The target was a DUF4352 domain-containing protein from a Micrococcales bacterium.

Target sequence: MFGLASVLTLSGCGLFGGDGSDKSETDASPSASFVDKSFTLNRELNISKRHPNGTVLEITALNVKGRVINVDAEFFNSGGESIEIQLDGSEALRLKDNVGGFYRLVPPEDVSGNLIEIAQGESVGGTWSFLGPLASGATSLTFSVNMLGDESDPDQFDSAVQPEFYIDMPLQ

Starting binder: MRYYGRDPDEDPSERVERRLRRYRVVLTVDVFPNGDIWVDGFYVPADSDDYDGRIYGSYRKVTPEELLELIREAAAR

Here is the predicted structure of the unmutated complex.
């Protein structure tokens, strides 16, 4: 994350910067998605994607409650060698929304390292939790695996060991 | 097949919230020249003087009102 903008500590004076623009109200931000602990969103999904190395990703649900974004997903290694799912670093499993926000994985307590290895013929799955709250104006979330940036060319999804996935999940 | 989380009947959101009760919140705010505000949040174990054991949150655009609510929620923990 690289912001070149000035970092400002709030001091409580002139909260909006005073330029007189009212454009900040145009998207009618759903305040419930930002701070409402009772906010919920539940979507059943039926997404299945095979990586060229034989890894199959299935995403079956997206469930948001308050600031926690939960994705039910399973990785199955049908390939010929062990694969890795990165959990930390610049290519870590994460969510991205369509308005520029991104959401990092809550590290699973059962994993002691920065990645998960999946042996040939095995599956790893369950609920993957990411920290929100979901940004106002978001209409989709992308489930990003082993990727640094936005998907640009599926022919570059060719890693033998760290299968790349970039899967759009609609919120509505 | 391996599952993350040992109890598939447990509400995963409550599990996360229970874990974070022992964390303090650090908010980093980027204010851009055009007036856009972006916030990045971190959870740091409350007894840590450095950032060891941190859990990274989200980086997203907020309105001034939403930023104030984030601060209020953090202060009310």
């Amino acid at each position: 994350m690289f912001g070149l903008a000035s970092v400002l500590t709030l001091s409580g004076c002139g909260l909006f910067g005073g330029d007189g623009s009212d454009k900040s109200e145009t998207d009618a931000s759903p305040s419930a998605s930002f701070v409402d602990k009772s906010f919920t969103l539940n979507r059943e999904l039926n997404i299945s994607k095979r990586h060229p190395n034989g890894t199959v990703l299935e995403i079956t649900a997206l469930n948001v409650k308050g600031r926690v974004i939960n994705v039910d997903a399973e990785f199955f290694n049908s390939g010929g060698e062990s694969i890795e799912i990165q959990l930390d670093g610049s290519e870590a499993l994460r969510l991205k929304d369509n308005v520029g926000g991104f959401y990092r994985l809550v590290p699973p307590e059962d994993v002691s390292g920065n990645l998960i290895e999946i042996a040939q013929g095995e599956s790893v799955g369950g609920t993957w939790s990411f920290l929100g709250p979901l940004a106002s104006g978001a209409t989709s979330l992308t489930f990003s695996v082993n990727m640094l940036g936005d998907e640009s060319d599926p022919d570059q999804f060719d890693s033998a060991v760290q299968p790349e996935f970039y899967i759009d999940m609609p919120l509505q | 097949m391996r599952y993350y989380g040992r109890d598939p009947d447990e509400d995963p959101s409550e599990r996360v919230e229970r874990r974070l009760r022992r964390y303090r919140v650090v908010l980093t705010v980027d204010v851009f020249p055009n007036g856009d505000i972006w916030v990045d949040g971190f959870y740091v174990p409350a007894d840590s003087d450095d950032y060891d054991g941190r859990i990274y949150g989200s980086y997203r655009k907020v309105t001034p009102e939403e930023l104030l609510e984030l601060i209020r929620e953090a202060a009310a923990r």

All structures and effects on binding described here came from prediction, and none from experiment.

The first round tried R15Q+L20M+Y59N, and in silico affinity fell below that of the starting design. Tyr59, in the binder's third strand, had paired its backbone with target Phe102 and rested against it. Asn59 kept neither interaction, and the binder shifted. That loss was the likeliest cause, since Met20 preserved the contact with target Leu131 and Arg15 had only grazed the target.

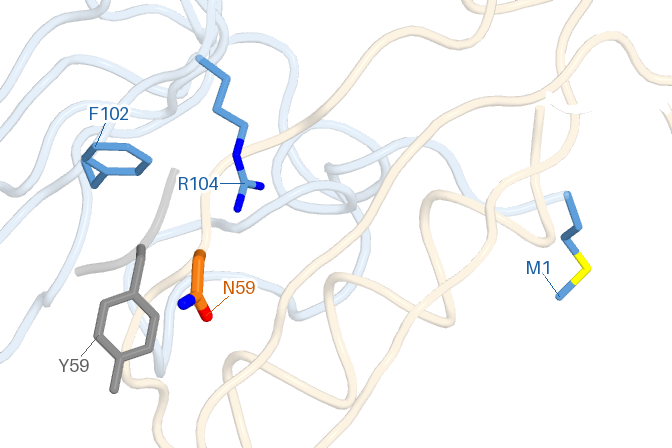
Y59N near target Phe102 and Arg104, with the old side chain gray, the new one orange and target residues blue. Throughout, dashed lines are the polar contacts of just the one model drawn; the text counts only contacts that most of the models share.

V16F+L67W was predicted to reduce affinity sharply. In the first helix, Phe16 reached beyond target Val68 and Val106 to Leu131, while Trp67 in the second helix found target Leu8. The pose moved, and binder Leu20 lost target Leu131. The ring may have crowded a patch that valine already filled, though the tryptophan could also have been responsible.

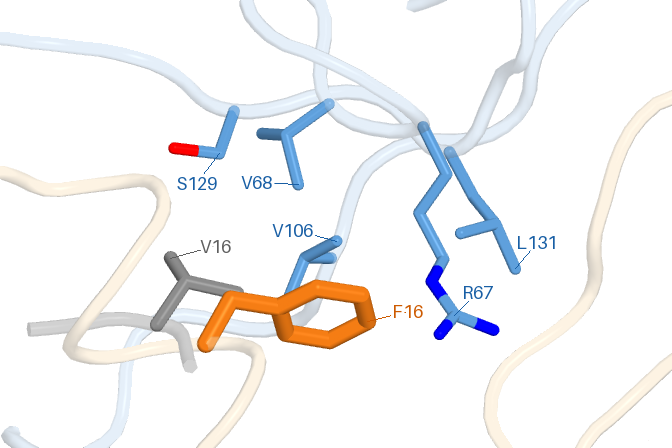
V16F among target Val68, Val106 and Leu131.

The model estimated that R60F+E69A diminished binding. Arg60, in the third strand, had hydrogen-bonded to the backbone of target Pro133. Phe60 lay against target Phe34 and Pro133 but had no side-chain donor to replace that bond. Ala69, like the glutamate before it, only skimmed the target.

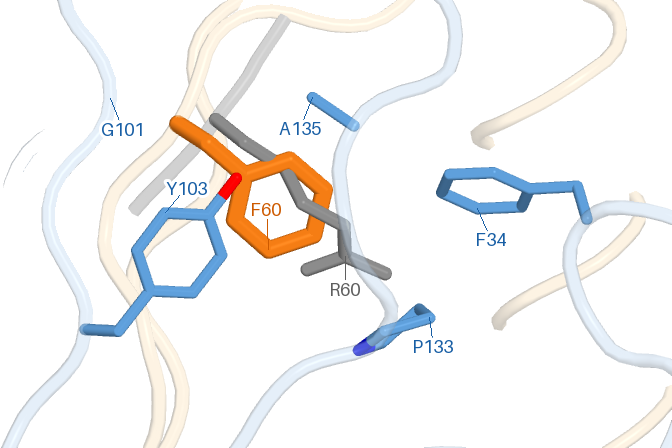
R60F beside target Phe34, Pro133 and Ala135.

In the model, Y56R+S58P appeared to leave the binder no better or worse at binding. In the loop before the third strand, Arg56 put a positive charge beside target Arg104, and Pro58 traded serine's hydrogen bond to target Gly132 for packing against Gly132 and Pro133. Binder Tyr59 also let go of target Phe102. Gains and losses may have cancelled, and neither change was kept.

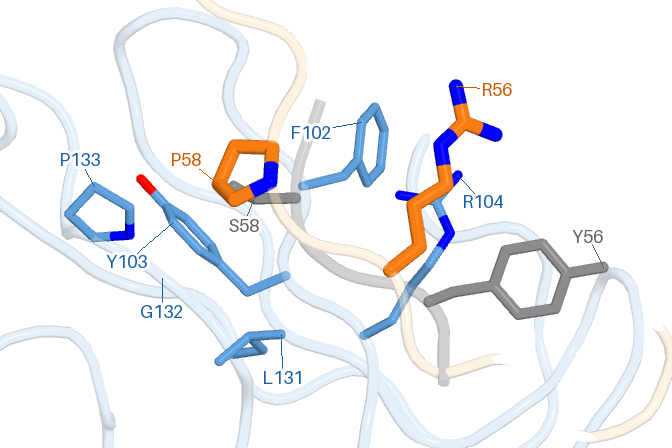
Y56R+S58P near target Arg104, Gly132 and Pro133.

With S13N+E66Y, computed affinity declined relative to the working design, still the starting sequence. Ser13, in the first helix, had hydrogen-bonded to target Asn70, which Asn13 failed to do. Tyr66 met target Phe34 as the glutamate had. The binder shifted and its third strand lost some packing, so the cost could not be pinned on either change.

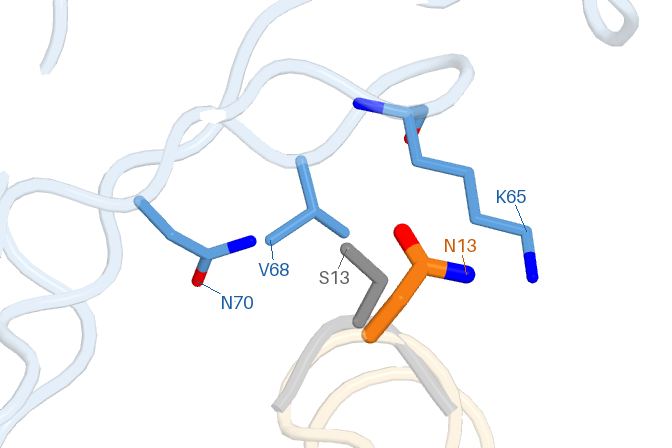
S13N beside target Lys65, Val68 and Asn70.

S13Y+E69V was affinity-neutral in the modelled complex and was set aside. Tyr13 also gave up the bond to target Asn70, and binder Asp11 lost its salt bridge to target Lys65. Val69, however, settled against target Phe34, and that hydrophobic contact from the second helix may have compensated.

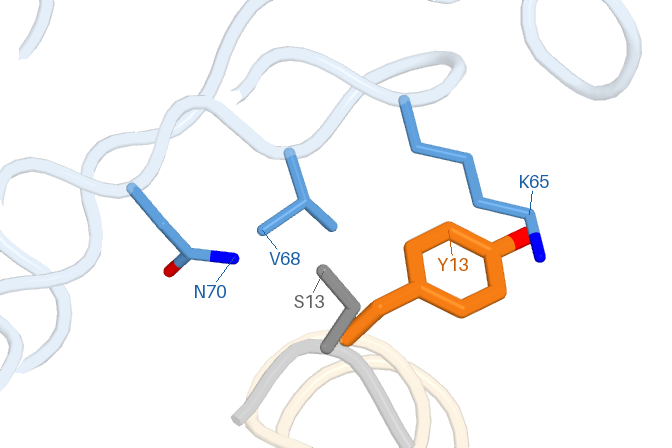
S13Y beside target Lys65, Val68 and Asn70.

By the model's estimate, D30E+E69Y boosted binding, and this became the working design. The longer Glu30, in the first strand, reached target Ala5, where aspartate had made no lasting contact. Tyr69 covered target Ala32 and Phe34. As the pose adjusted, the backbone of binder Gly41 bonded to target Arg104, and binder Arg60 left target Pro133 for Asp97 and the Val99 backbone. Either change could have driven the gain.

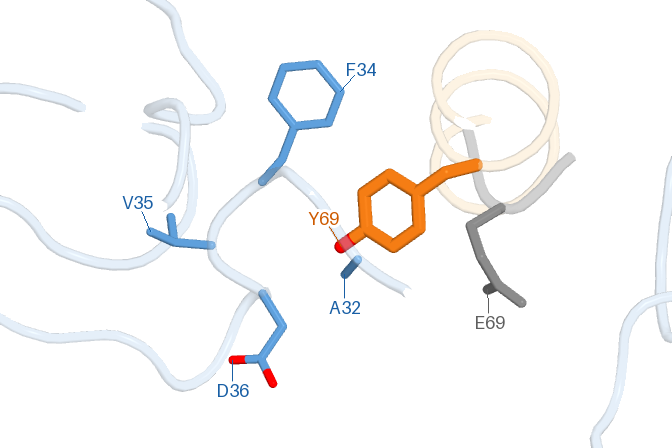
E69Y near target Ala32, Phe34 and Val35.

N34L+G41W+I55W appeared to make the modelled binder far worse at binding. Gly41, in the second strand, had supplied the new bond to target Arg104, and loop residue Ile55 had leaned on target Pro107. Both interactions vanished, and none of the new residues engaged the target steadily. The indoles were plausibly too bulky for this close approach.

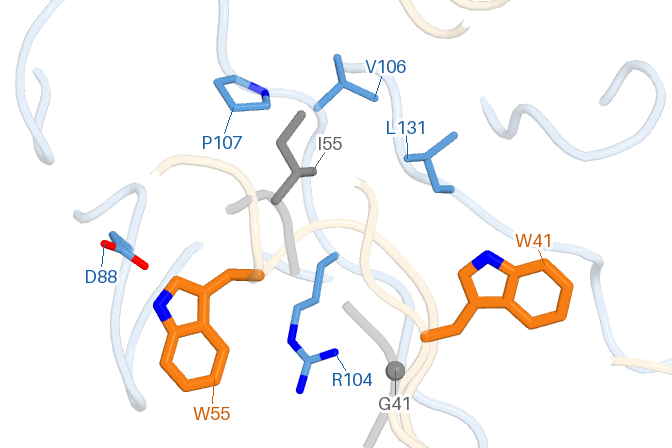
G41W+I55W near target Arg104, Val106 and Pro107.

For Y43P+R60L, in silico affinity dropped below the working design's. Pro43 still touched target Leu131 but lost tyrosine's hydrogen bond and packing with target Arg67, and proline generally suits a strand poorly. Leu60 retained target Phe34 while forfeiting the polar links to target Asp97 and Val99. Again, a hydrophobic residue at binder position 60 accompanied a decline.

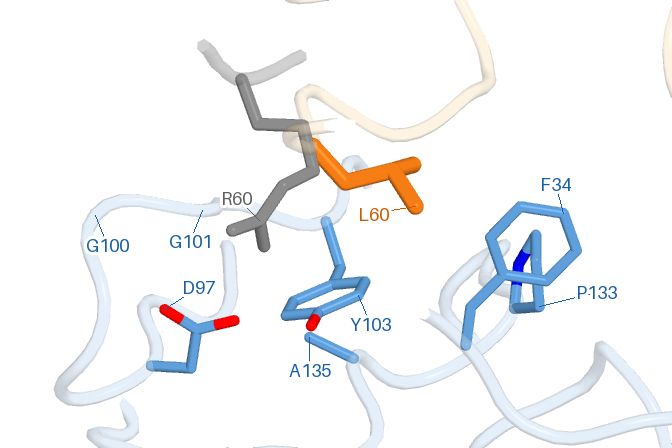
R60L among target Phe34, Asp97 and Gly101.

Y59F+E66D+I71M came out as affinity-reducing in the prediction. Phe59 held the backbone pairing with target Phe102 but no longer packed against it. In the second helix, Asp66 stayed with target Ser33 and Phe34, whereas Met71 lost isoleucine's hold on target Leu10. Binder Gly41 and Arg60 also lost polar contacts, so several small losses may have added up.

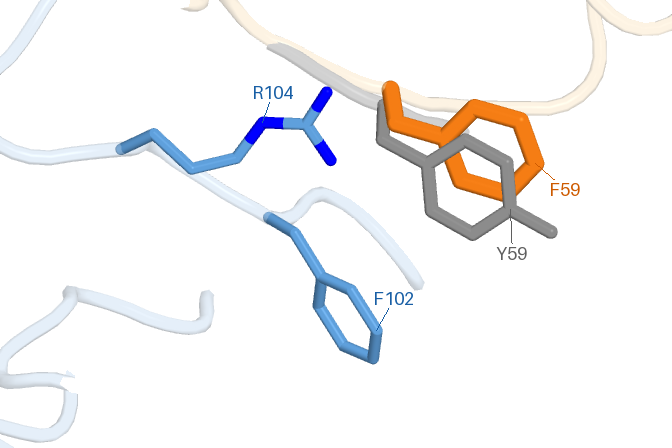
Y59F beside target Phe102 and Arg104.

The model estimated that R2M+E14Y greatly diminished binding. Near the binder's amino terminus, Arg2 had hydrogen-bonded to the target backbone at Glu117, Ser123 and Gly125, and helical Glu14 had formed a salt bridge with target Lys65. The variant could not be placed reliably, so its contacts were unknown. Removing those charged side chains may have loosened this end of the interface.

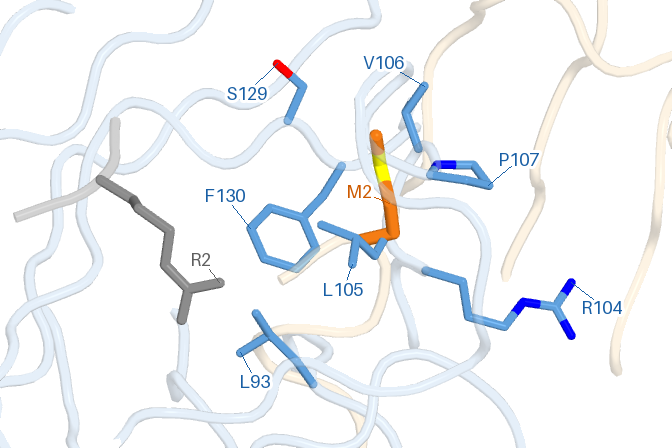
R2M, overlaid on the earlier design's pose, with target Arg104, Val106 and Pro107.

V25L+R60Q+Y69A appeared in the model to leave the binder better at binding, and all were carried forward. Gln60 touched target Phe34 and restored the hydrogen bond to the target's Pro133 backbone, which neither a phenylalanine nor a leucine side chain could offer. Ala69 nestled against target Ser31 and Val35, suggesting that a ring was unnecessary there. Leu25, in the first strand, had no persistent contact to explain any contribution.

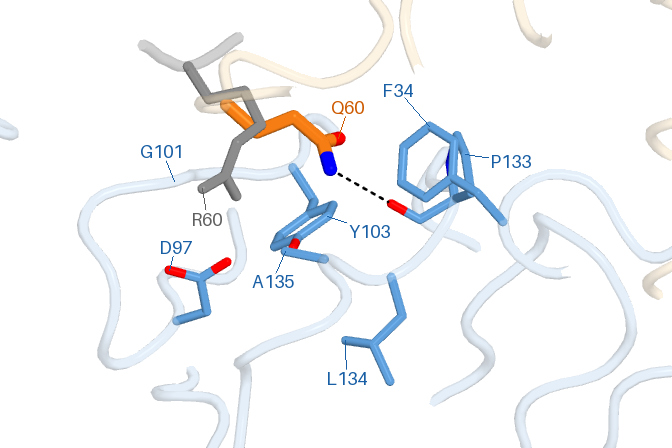
R60Q near target Phe34, Asp97 and Pro133.

With T28D+S58P, computed affinity improved, giving a new working design. Asp28, in the first strand, hydrogen-bonded to target Thr9, where threonine had made no stable contact. Pro58 sat against target Tyr103 and Gly132 just as serine had, perhaps stiffening the loop. Binder Pro33 also gained target Leu4, and the second helix added packing at target Ala32 and Phe34. The new bond was an attractive explanation, but neither change was tested alone.

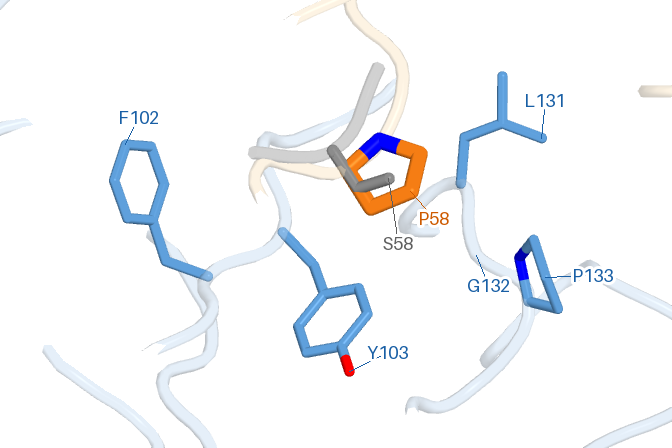
S58P beside target Tyr103 and Gly132, with the old binder overlaid on the new pose.

R19M+L70E was strongly affinity-reducing in the modelled complex. Arg19, in the first helix, had bonded to the backbone of target Pro107 and lain along Glu109, while Met19 met only target Val106. Glu70 exchanged leucine's packing against target Ala32 and Phe34 for a salt bridge with target Arg67. The binder's first strand also slipped in register along the target, and the new ion pair apparently could not repay these disruptions.

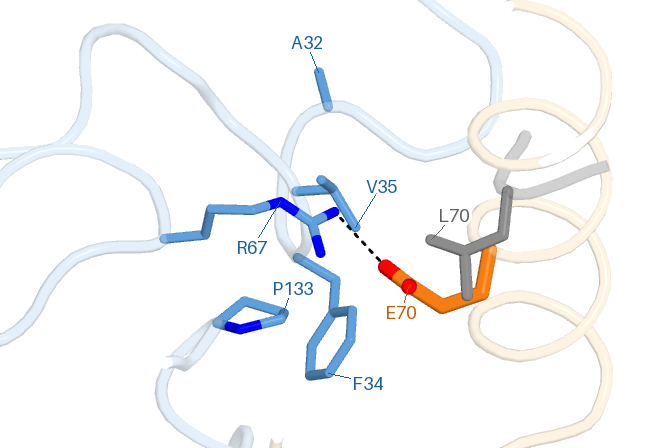
L70E among target Ala32, Phe34 and Arg67.

The model estimated that M1V+Y56R weakened binding. Terminal Val1 made firmer contact with target Ser123 than methionine had, but Arg56 again sat beside target Arg104, and the binder's second helix lost packing at target Pro30, Ala32 and Phe34. Charge repulsion was a plausible cost, possibly offset by Pro58 in the earlier neutral round.

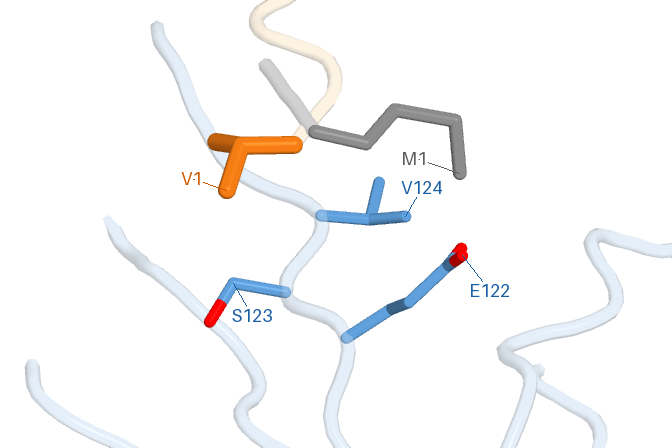
M1V beside target Glu122, Ser123 and Val124.

The best design was therefore the one from round thirteen, carrying V25L+T28D+D30E+S58P+R60Q+E69A relative to the start. It was predicted to bind far better than the starting binder, with a confidently modelled interface.

Final binder: MRYYGRDPDEDPSERVERRLRRYRLVLDVEVFPNGDIWVDGFYVPADSDDYDGRIYGPYQKVTPEELLALIREAAAR

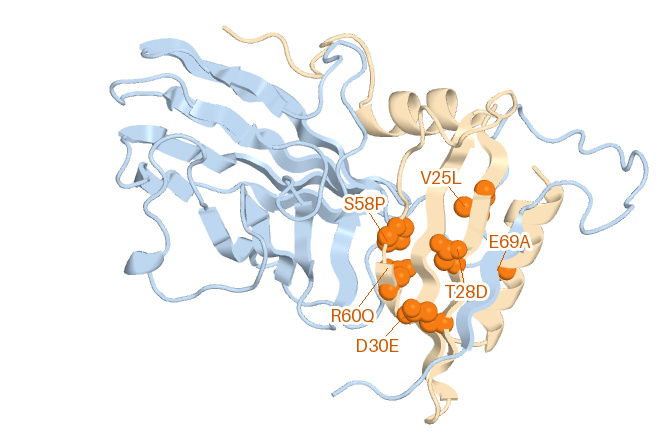
The whole final complex, with the target pale blue, the binder pale orange and side chains that differ from the start as orange spheres.

Overall, the predictions favored a binder whose first strand paired through the backbones of residues 25, 27, 29 and 31 with the target stretch from Gly12 back to Ser6, with Asp28 bonding to target Thr9. In the second helix they favored nonpolar side chains: Ala69 and Leu70 against target Ala32 and Phe34, and Ile71 against target Leu10 and Phe16. The third strand did best with Tyr59 on target Phe102 and a hydrogen-bond donor such as glutamine at 60, and proline was accommodated just before it at 58.

The favored designs also kept moderately sized aliphatic residues at binder positions 16, 20 and 55, over target Val68, Val106, Pro107 and Leu131. Around these they retained Arg2, Glu14 and Arg19, along with Tyr43 facing target Arg67 and Asp40 facing target Arg104. Although changes were only tried in combination, the predictions argued against bulky rings at binder positions 16, 41 and 55, a hydrophobic residue at 60, proline at 43, a charge at 70, and a positive side chain beside target Arg104.